# Side-chain chemistry of an antibody interface with a DUF2528 protein

The site on this DUF2528 family protein from Enterobacterales posed a problem of mixed chemistry. Acidic and basic side chains lay among hydrophobic groups and exposed backbone, so a residue suited to one neighbour could conflict with the next. The binder was an antibody Fv with a heavy chain (HC) and a light chain (LC). All structures and binding changes were computed rather than measured.

Target sequence: MPNIKRYEIDYDWKANVTVEIDHDIVTDDALHELNNFWSNAEWRVEQHDGVLNAVLKMLAREIIFIQFTAGYTIDGLIKQFDWDSGNGQEGWPPMDGSHGIKIIDTEDLDIDYDDMSIKVKAVPQAA

Starting Fv: VH: QVQLVQSGAEVKKPGASVKVSCKAFGYTFTDYAIHWVRQAPGQGLEWVGWIKADKGSTNYAQKFQGRVTMTRDTSISTAYMELSRLRSDDTAVYYCARSTYTRYYFDIWGQGTMVTVSS VL: DIQMTQSPSSVSASVGDRVTIACRASESVLKELNWYQQRPGKAPQLLIYAASTLHSGVPSRFSGSGSGTDFTLTINSLQPEDFATYYCQQELKYPLTFGGGTKLEIK

Numbering is sequential along each chain. Binder residues carry HC or LC, and unprefixed residues belong to the target.

Initially, CDR-H2 formed salt bridges with E8 and D105, and CDR-H3 lay against T73, I74 and D75. CDR-L1 met K79, while CDR-L3 followed the loop from G71 to T73. Each mutant was made from and compared with the reference, the best design up to that point.

## 1. LC E32Y and LC E91T

In silico, the affinity of the LC E32Y/E91T mutant declined sharply relative to the reference. In CDR-L1, LC E32 had formed a salt bridge with K79 while lying near the like-charged D75. In CDR-L3, LC E91 had hydrogen-bonded to T73 through its backbone. The mutant could not be placed reliably on the target, so its contacts offered no explanation.

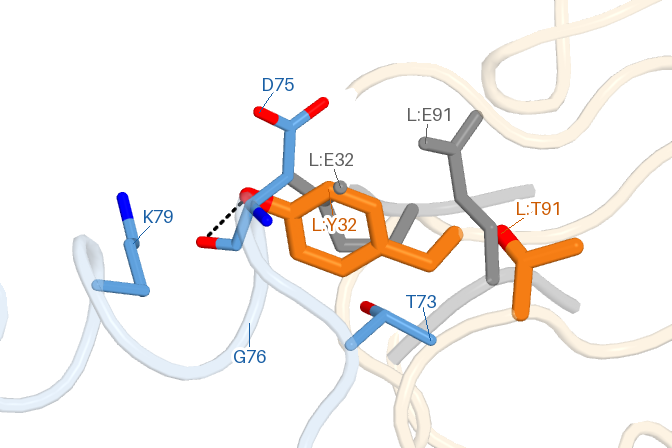
LC E32Y and LC E91T beside target T73, D75 and K79, with old side chains gray, new ones orange and target residues blue. Only one of the repeated predictions is pictured each time, with dashes for its possible hydrogen bonds; the description keeps to bonds found in a majority of the models.

## 2. LC E32D and LC K93H

With LC E32D and LC K93H, the predicted affinity for the target fell steeply. Aspartate kept the charge facing K79 but shortened its reach, and histidine replaced a flexible CDR-L3 lysine that had rested against Y72. No dependable bound arrangement emerged, and neither mutation could be singled out.

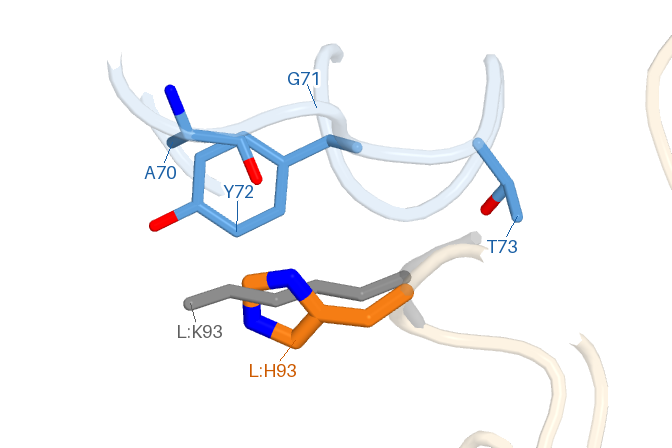
LC K93H near target A70, G71, Y72 and T73.

## 3. HC Y101F and LC E91H

HC Y101F with LC E91H appeared detrimental to predicted binding. In CDR-H3, phenylalanine only grazed I74, as tyrosine had, and LC H91 retained the backbone hydrogen bond to T73. The pair removed a hydroxyl and a negative charge, but the unchanged contacts did not explain the decline.

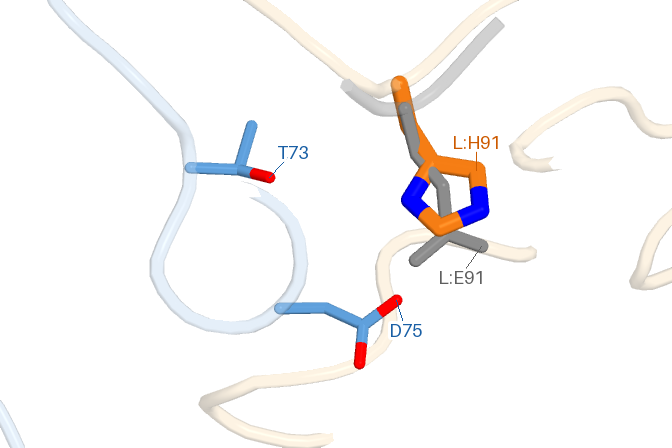
LC E91H with target T73 and D75.

## 4. HC Y101I and HC T102R

The computed affinity of the HC Y101I/T102R mutant improved over the reference, and both CDR-H3 mutations were carried forward. HC I101 made only marginal contact with I74, I104 and D105. HC T102 had rested against I74 and shared a backbone hydrogen bond with D75. Arginine kept that bond, added a salt bridge to D75 and lay along D75 and I78.

A long aliphatic stem ending in a positive charge plausibly suited this partly hydrophobic, partly acidic helix, despite the nearby K79 and K102. Its contribution was not separated from that of isoleucine.

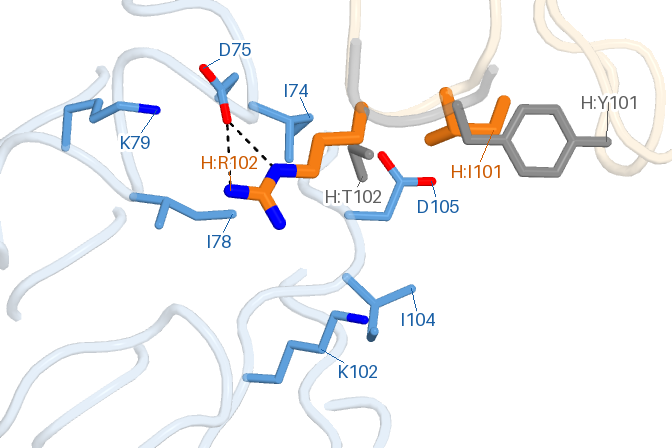
HC T102R and HC Y101I among target I74, D75, I78, K79, K102, I104 and D105.

## 5. LC L30A and LC E91F

With LC L30A and LC E91F, modelled affinity fell far below that of the reference. Trimming the CDR-L1 leucine to alanine removed its contact with K79. LC F91 preserved the backbone bond to T73 but set a nonpolar ring against the charged D75. Either change could have been costly, and new CDR-H2 contacts with E107 did not compensate.

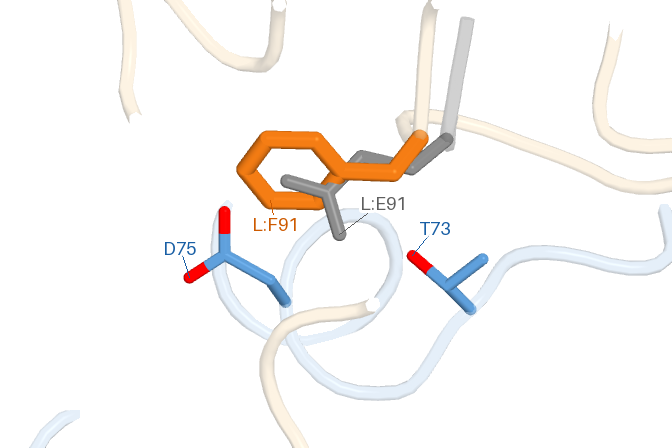
LC E91F beside target T73 and D75.

## 6. HC K55N and HC R102N

HC K55N with HC R102N appeared harmful to modelled binding. In CDR-H2, HC N55 lost the salt bridge to E8 and found no stable partner. HC N102 only skimmed the target, giving up the salt bridge and backbone bond to D75. Short, neutral amides probably lacked the reach and charge to engage these acids.

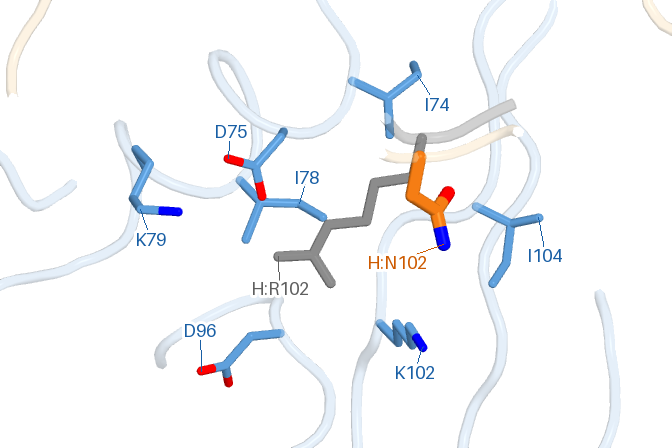
HC R102N near target I74, D75, I78 and I104.

## 7. LC L30H and LC E32Y

In silico, the affinity of the LC L30H/E32Y mutant declined relative to the reference. Histidine maintained the contact that leucine had made with K79. LC Y32 lay against D75 and hydrogen-bonded to its backbone, but the salt bridge to K79 was gone. Removing the like charge near D75 was therefore insufficient in this pair, perhaps because K79 lost a polar partner.

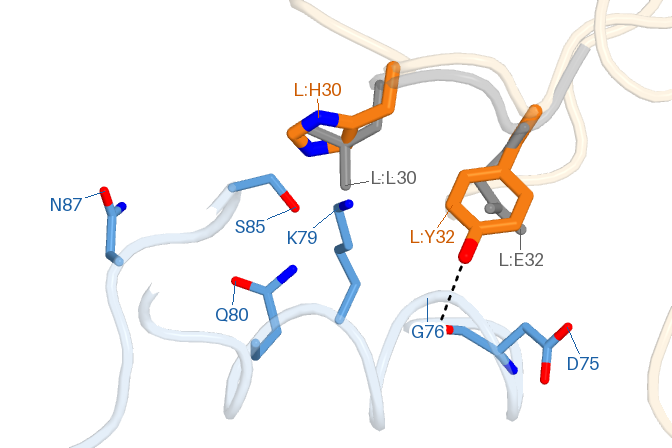
LC E32Y and LC L30H around target D75, G76 and K79.

## 8. LC L30V and LC K93N

With LC L30V and LC K93N, predicted affinity dropped sharply. Valine still touched K79, while asparagine stayed against Y72 and added hydrogen bonds to the backbone of A70 and G71. CDR-H2 also gained contacts with E107. These contacts did not account for the loss, although new hydrogen bonds do not always repay the cost of removing polar groups from water.

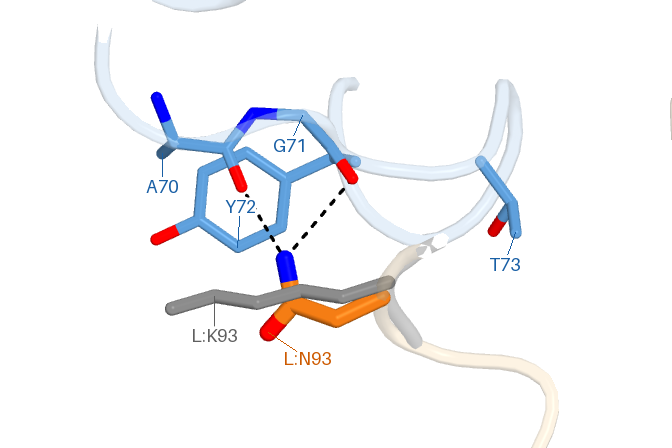
LC K93N alongside target A70, G71, Y72 and T73.

## 9. HC R103H and LC E32N

HC R103H with LC E32N appeared beneficial to predicted binding, and this mutant became the reference. In CDR-H3, histidine remained against D75 but gave up the arginine's salt bridge. LC N32 hydrogen-bonded to both D75 and K79, whereas glutamate had been attracted to one and repelled by the other. Elsewhere, HC S57 gained a hydrogen bond to E107, and LC E91 now lay near the like-charged D75.

An amide both donates and accepts hydrogen bonds, which may have suited a position between opposite charges. HC R102 still paired with D75, possibly making the lost bridge dispensable. Neither mutation was tested alone.

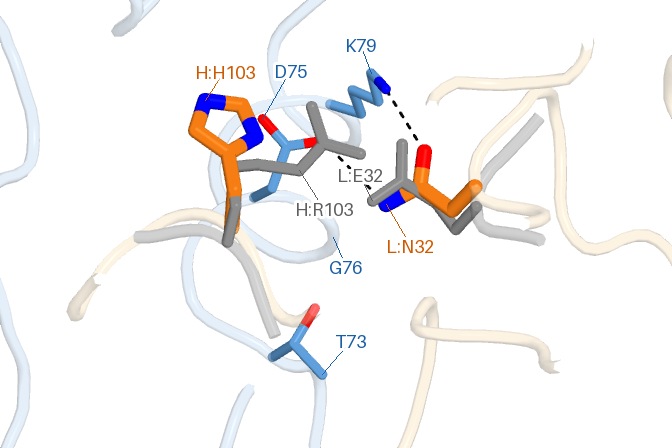
LC E32N and HC R103H with target T73, D75, G76 and K79.

## 10. HC S57K and HC R102V

The computed affinity of the HC S57K/R102V mutant declined from that of the reference. In CDR-H2, lysine replaced serine's hydrogen bond to E107 with simple contact and formed no salt bridge, despite its complementary charge. HC V102 kept the backbone bond to D75 and still touched I74 and D75, but lost the salt bridge and the reach to I78. Either lost polar interaction may have contributed.

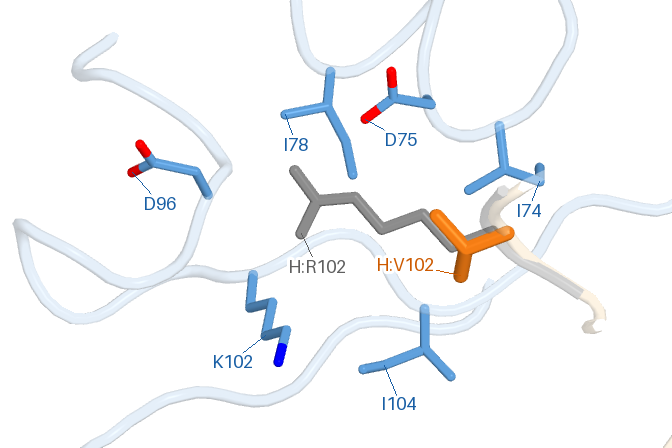
HC R102V facing target I74, D75 and I78.

## 11. HC R102V and LC Y94S

With HC R102V and LC Y94S, the expected affinity for the target fell. Valine again lacked the D75 salt bridge and the I78 contact. In CDR-L3, serine retained the backbone bond to G71 but lost tyrosine's coverage of G71, Y72 and T73. Backbone bonds survived at both positions, suggesting that the loss lay in side-chain interactions.

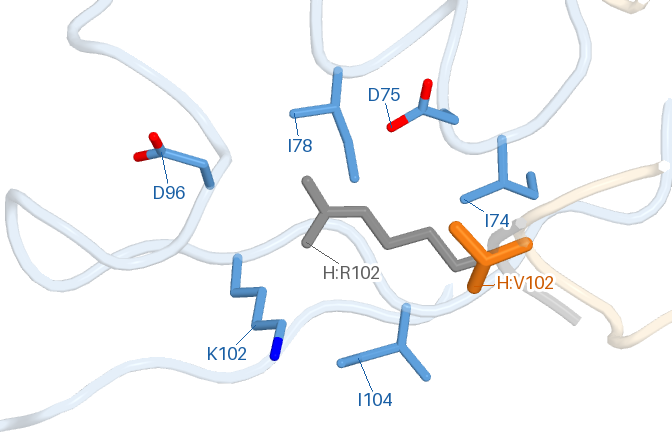
HC R102V amid target I74, D75, I78 and K102.

## 12. LC K93D and LC Y94R

LC K93D with LC Y94R appeared strongly detrimental to computed binding. Aspartate merely brushed the stretch from A70 to T73, where lysine had leaned on Y72. Arginine hydrogen-bonded to the G71 backbone and gained a salt bridge with D108, but no longer covered Y72 or T73. Close packing along this loop seemed to matter more than the added ion pair.

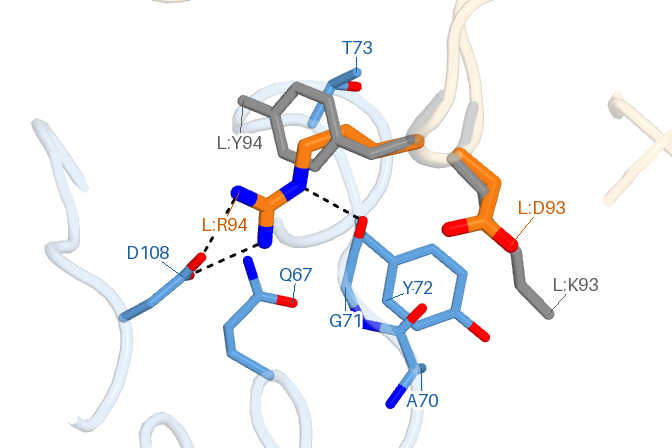
LC Y94R and LC K93D near target A70, G71, Y72, T73 and D108.

## 13. HC R102T and LC L30G

In silico, the affinity of the HC R102T/LC L30G mutant declined greatly relative to the reference. Restoring threonine preserved the backbone bond to D75 but removed the salt bridge and the I78 contact. Glycine left no side chain to meet K79 and may also have loosened CDR-L1. Reduced contact along the same helical stretch from both chains probably explained the loss.

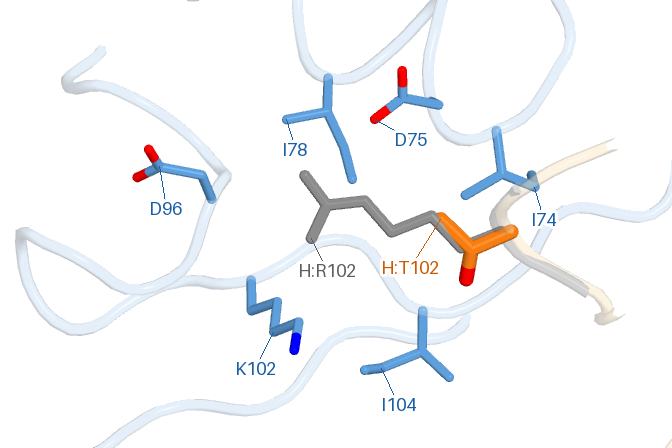
HC R102T beside target I74, D75 and I78.

## 14. HC R102N and LC E91V

With HC R102N and LC E91V, modelled affinity fell steeply. Asparagine exchanged arginine's contacts with I74, D75 and I78 for a hydrogen bond to the I104 backbone. Valine kept the backbone bond to T73 and removed a like charge near D75. However, HC H103 lost contact with D75, and LC N32 lost its hydrogen bonds to D75 and K79, suggesting that the disruption spread beyond the mutated positions.

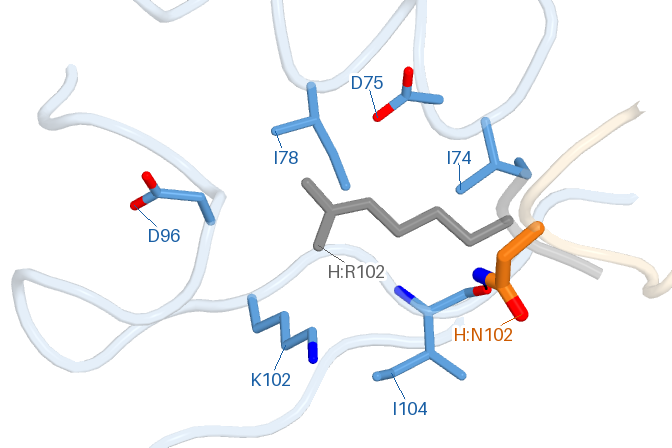
HC R102N with target I74, D75, I78 and I104.

## 15. HC Y104W and LC Y94I

HC Y104W with LC Y94I appeared highly damaging to predicted binding. HC Y104 in CDR-H3 had rested on T73, and LC Y94 had spanned G71 to T73. The mutant gave no trustworthy complex. Tryptophan may have been too bulky, or branched isoleucine a poor substitute for a flat ring, but no contacts were available to test either idea.

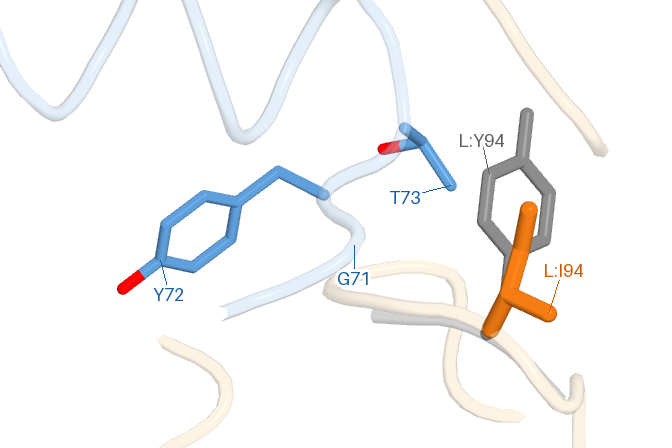
LC Y94I next to target G71, Y72 and T73.

## 16. HC K55R and LC E91D

The computed affinity of the HC K55R/LC E91D mutant improved over the reference, and both mutations were retained. Arginine kept the salt bridge to E8 and also lay against and paired with E107, as its broad guanidinium group could span neighbouring acids. The shorter LC D91 preserved the backbone bond to T73 without bringing its charge close to D75, and LC L92 gained contact with G76. Added attraction and reduced repulsion were both plausible causes.

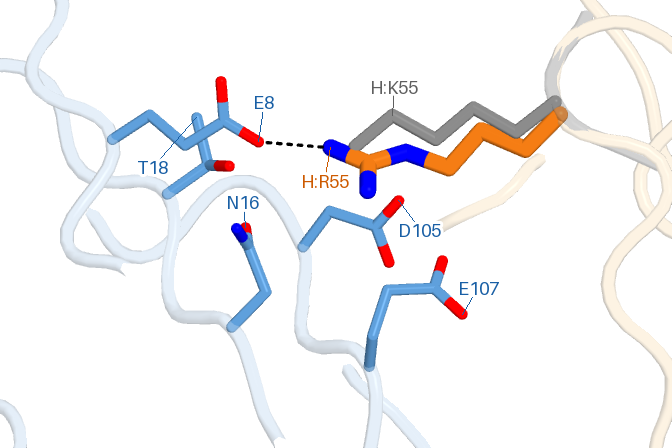
HC K55R among target E8, N16, T18, D105 and E107.

## 17. HC S57M and HC R102Y

With HC S57M and HC R102Y, predicted affinity fell far below that of the reference. Methionine touched E107 without serine's hydrogen bond. Nearby, HC K52 lost its salt bridge to E107 and its bond to the T106 backbone. Tyrosine met I74 and I104 and kept the backbone bond to D75, but could not supply the salt bridge. Uncharged bulk seemed a poor replacement for polar pairing with these acids.

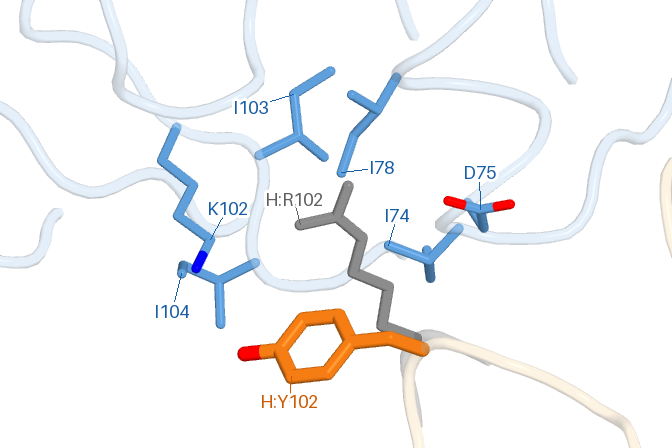
HC R102Y near target I74, D75, I78 and I104.

## The resulting design and the preferences of the site

Mutant 16 was the best design overall, with a confidently modelled interface and far better predicted binding than the starting Fv. It carried HC K55R, HC Y101I, HC T102R, HC R103H, LC E32N and LC E91D.

Final Fv: VH: QVQLVQSGAEVKKPGASVKVSCKAFGYTFTDYAIHWVRQAPGQGLEWVGWIKADRGSTNYAQKFQGRVTMTRDTSISTAYMELSRLRSDDTAVYYCARSTIRHYYFDIWGQGTMVTVSS VL: DIQMTQSPSSVSASVGDRVTIACRASESVLKNLNWYQQRPGKAPQLLIYAASTLHSGVPSRFSGSGSGTDFTLTINSLQPEDFATYYCQQDLKYPLTFGGGTKLEIK

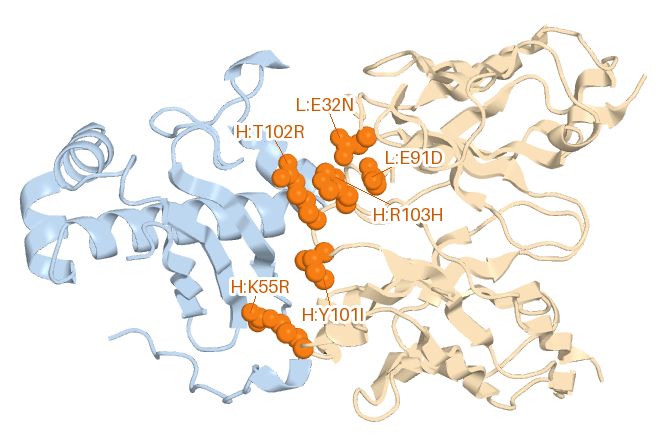
The whole final complex, with the target pale blue, the binder pale orange and side chains that differ from the start as orange spheres.

Because mutations came in pairs, preferences at single positions remained inferences. At the helix bearing D75 and K79, the predictions favored a long cation at HC R102, a neutral amide at LC N32 and an aliphatic side chain at LC L30, with HC H103 alongside. On the acidic strands, they favored the basic HC K52 and HC R55 and the small hydroxyl of HC S57, together facing E8, D105 and E107. Along the loop from G71 to T73, they favored backbone hydrogen bonds from LC D91, LC L92 and LC Y94, supported by close side-chain contact from LC L92, LC K93, LC Y94 and HC Y104.

The predictions disfavored pairs that replaced HC R102, LC K93 or LC Y94, shortened LC L30, enlarged HC S57, removed the acid at LC position 91 or placed tyrosine at LC position 32. They favored added polar interactions when charge pairing with D75 and the existing side-chain fit around Y72 and K79 were preserved.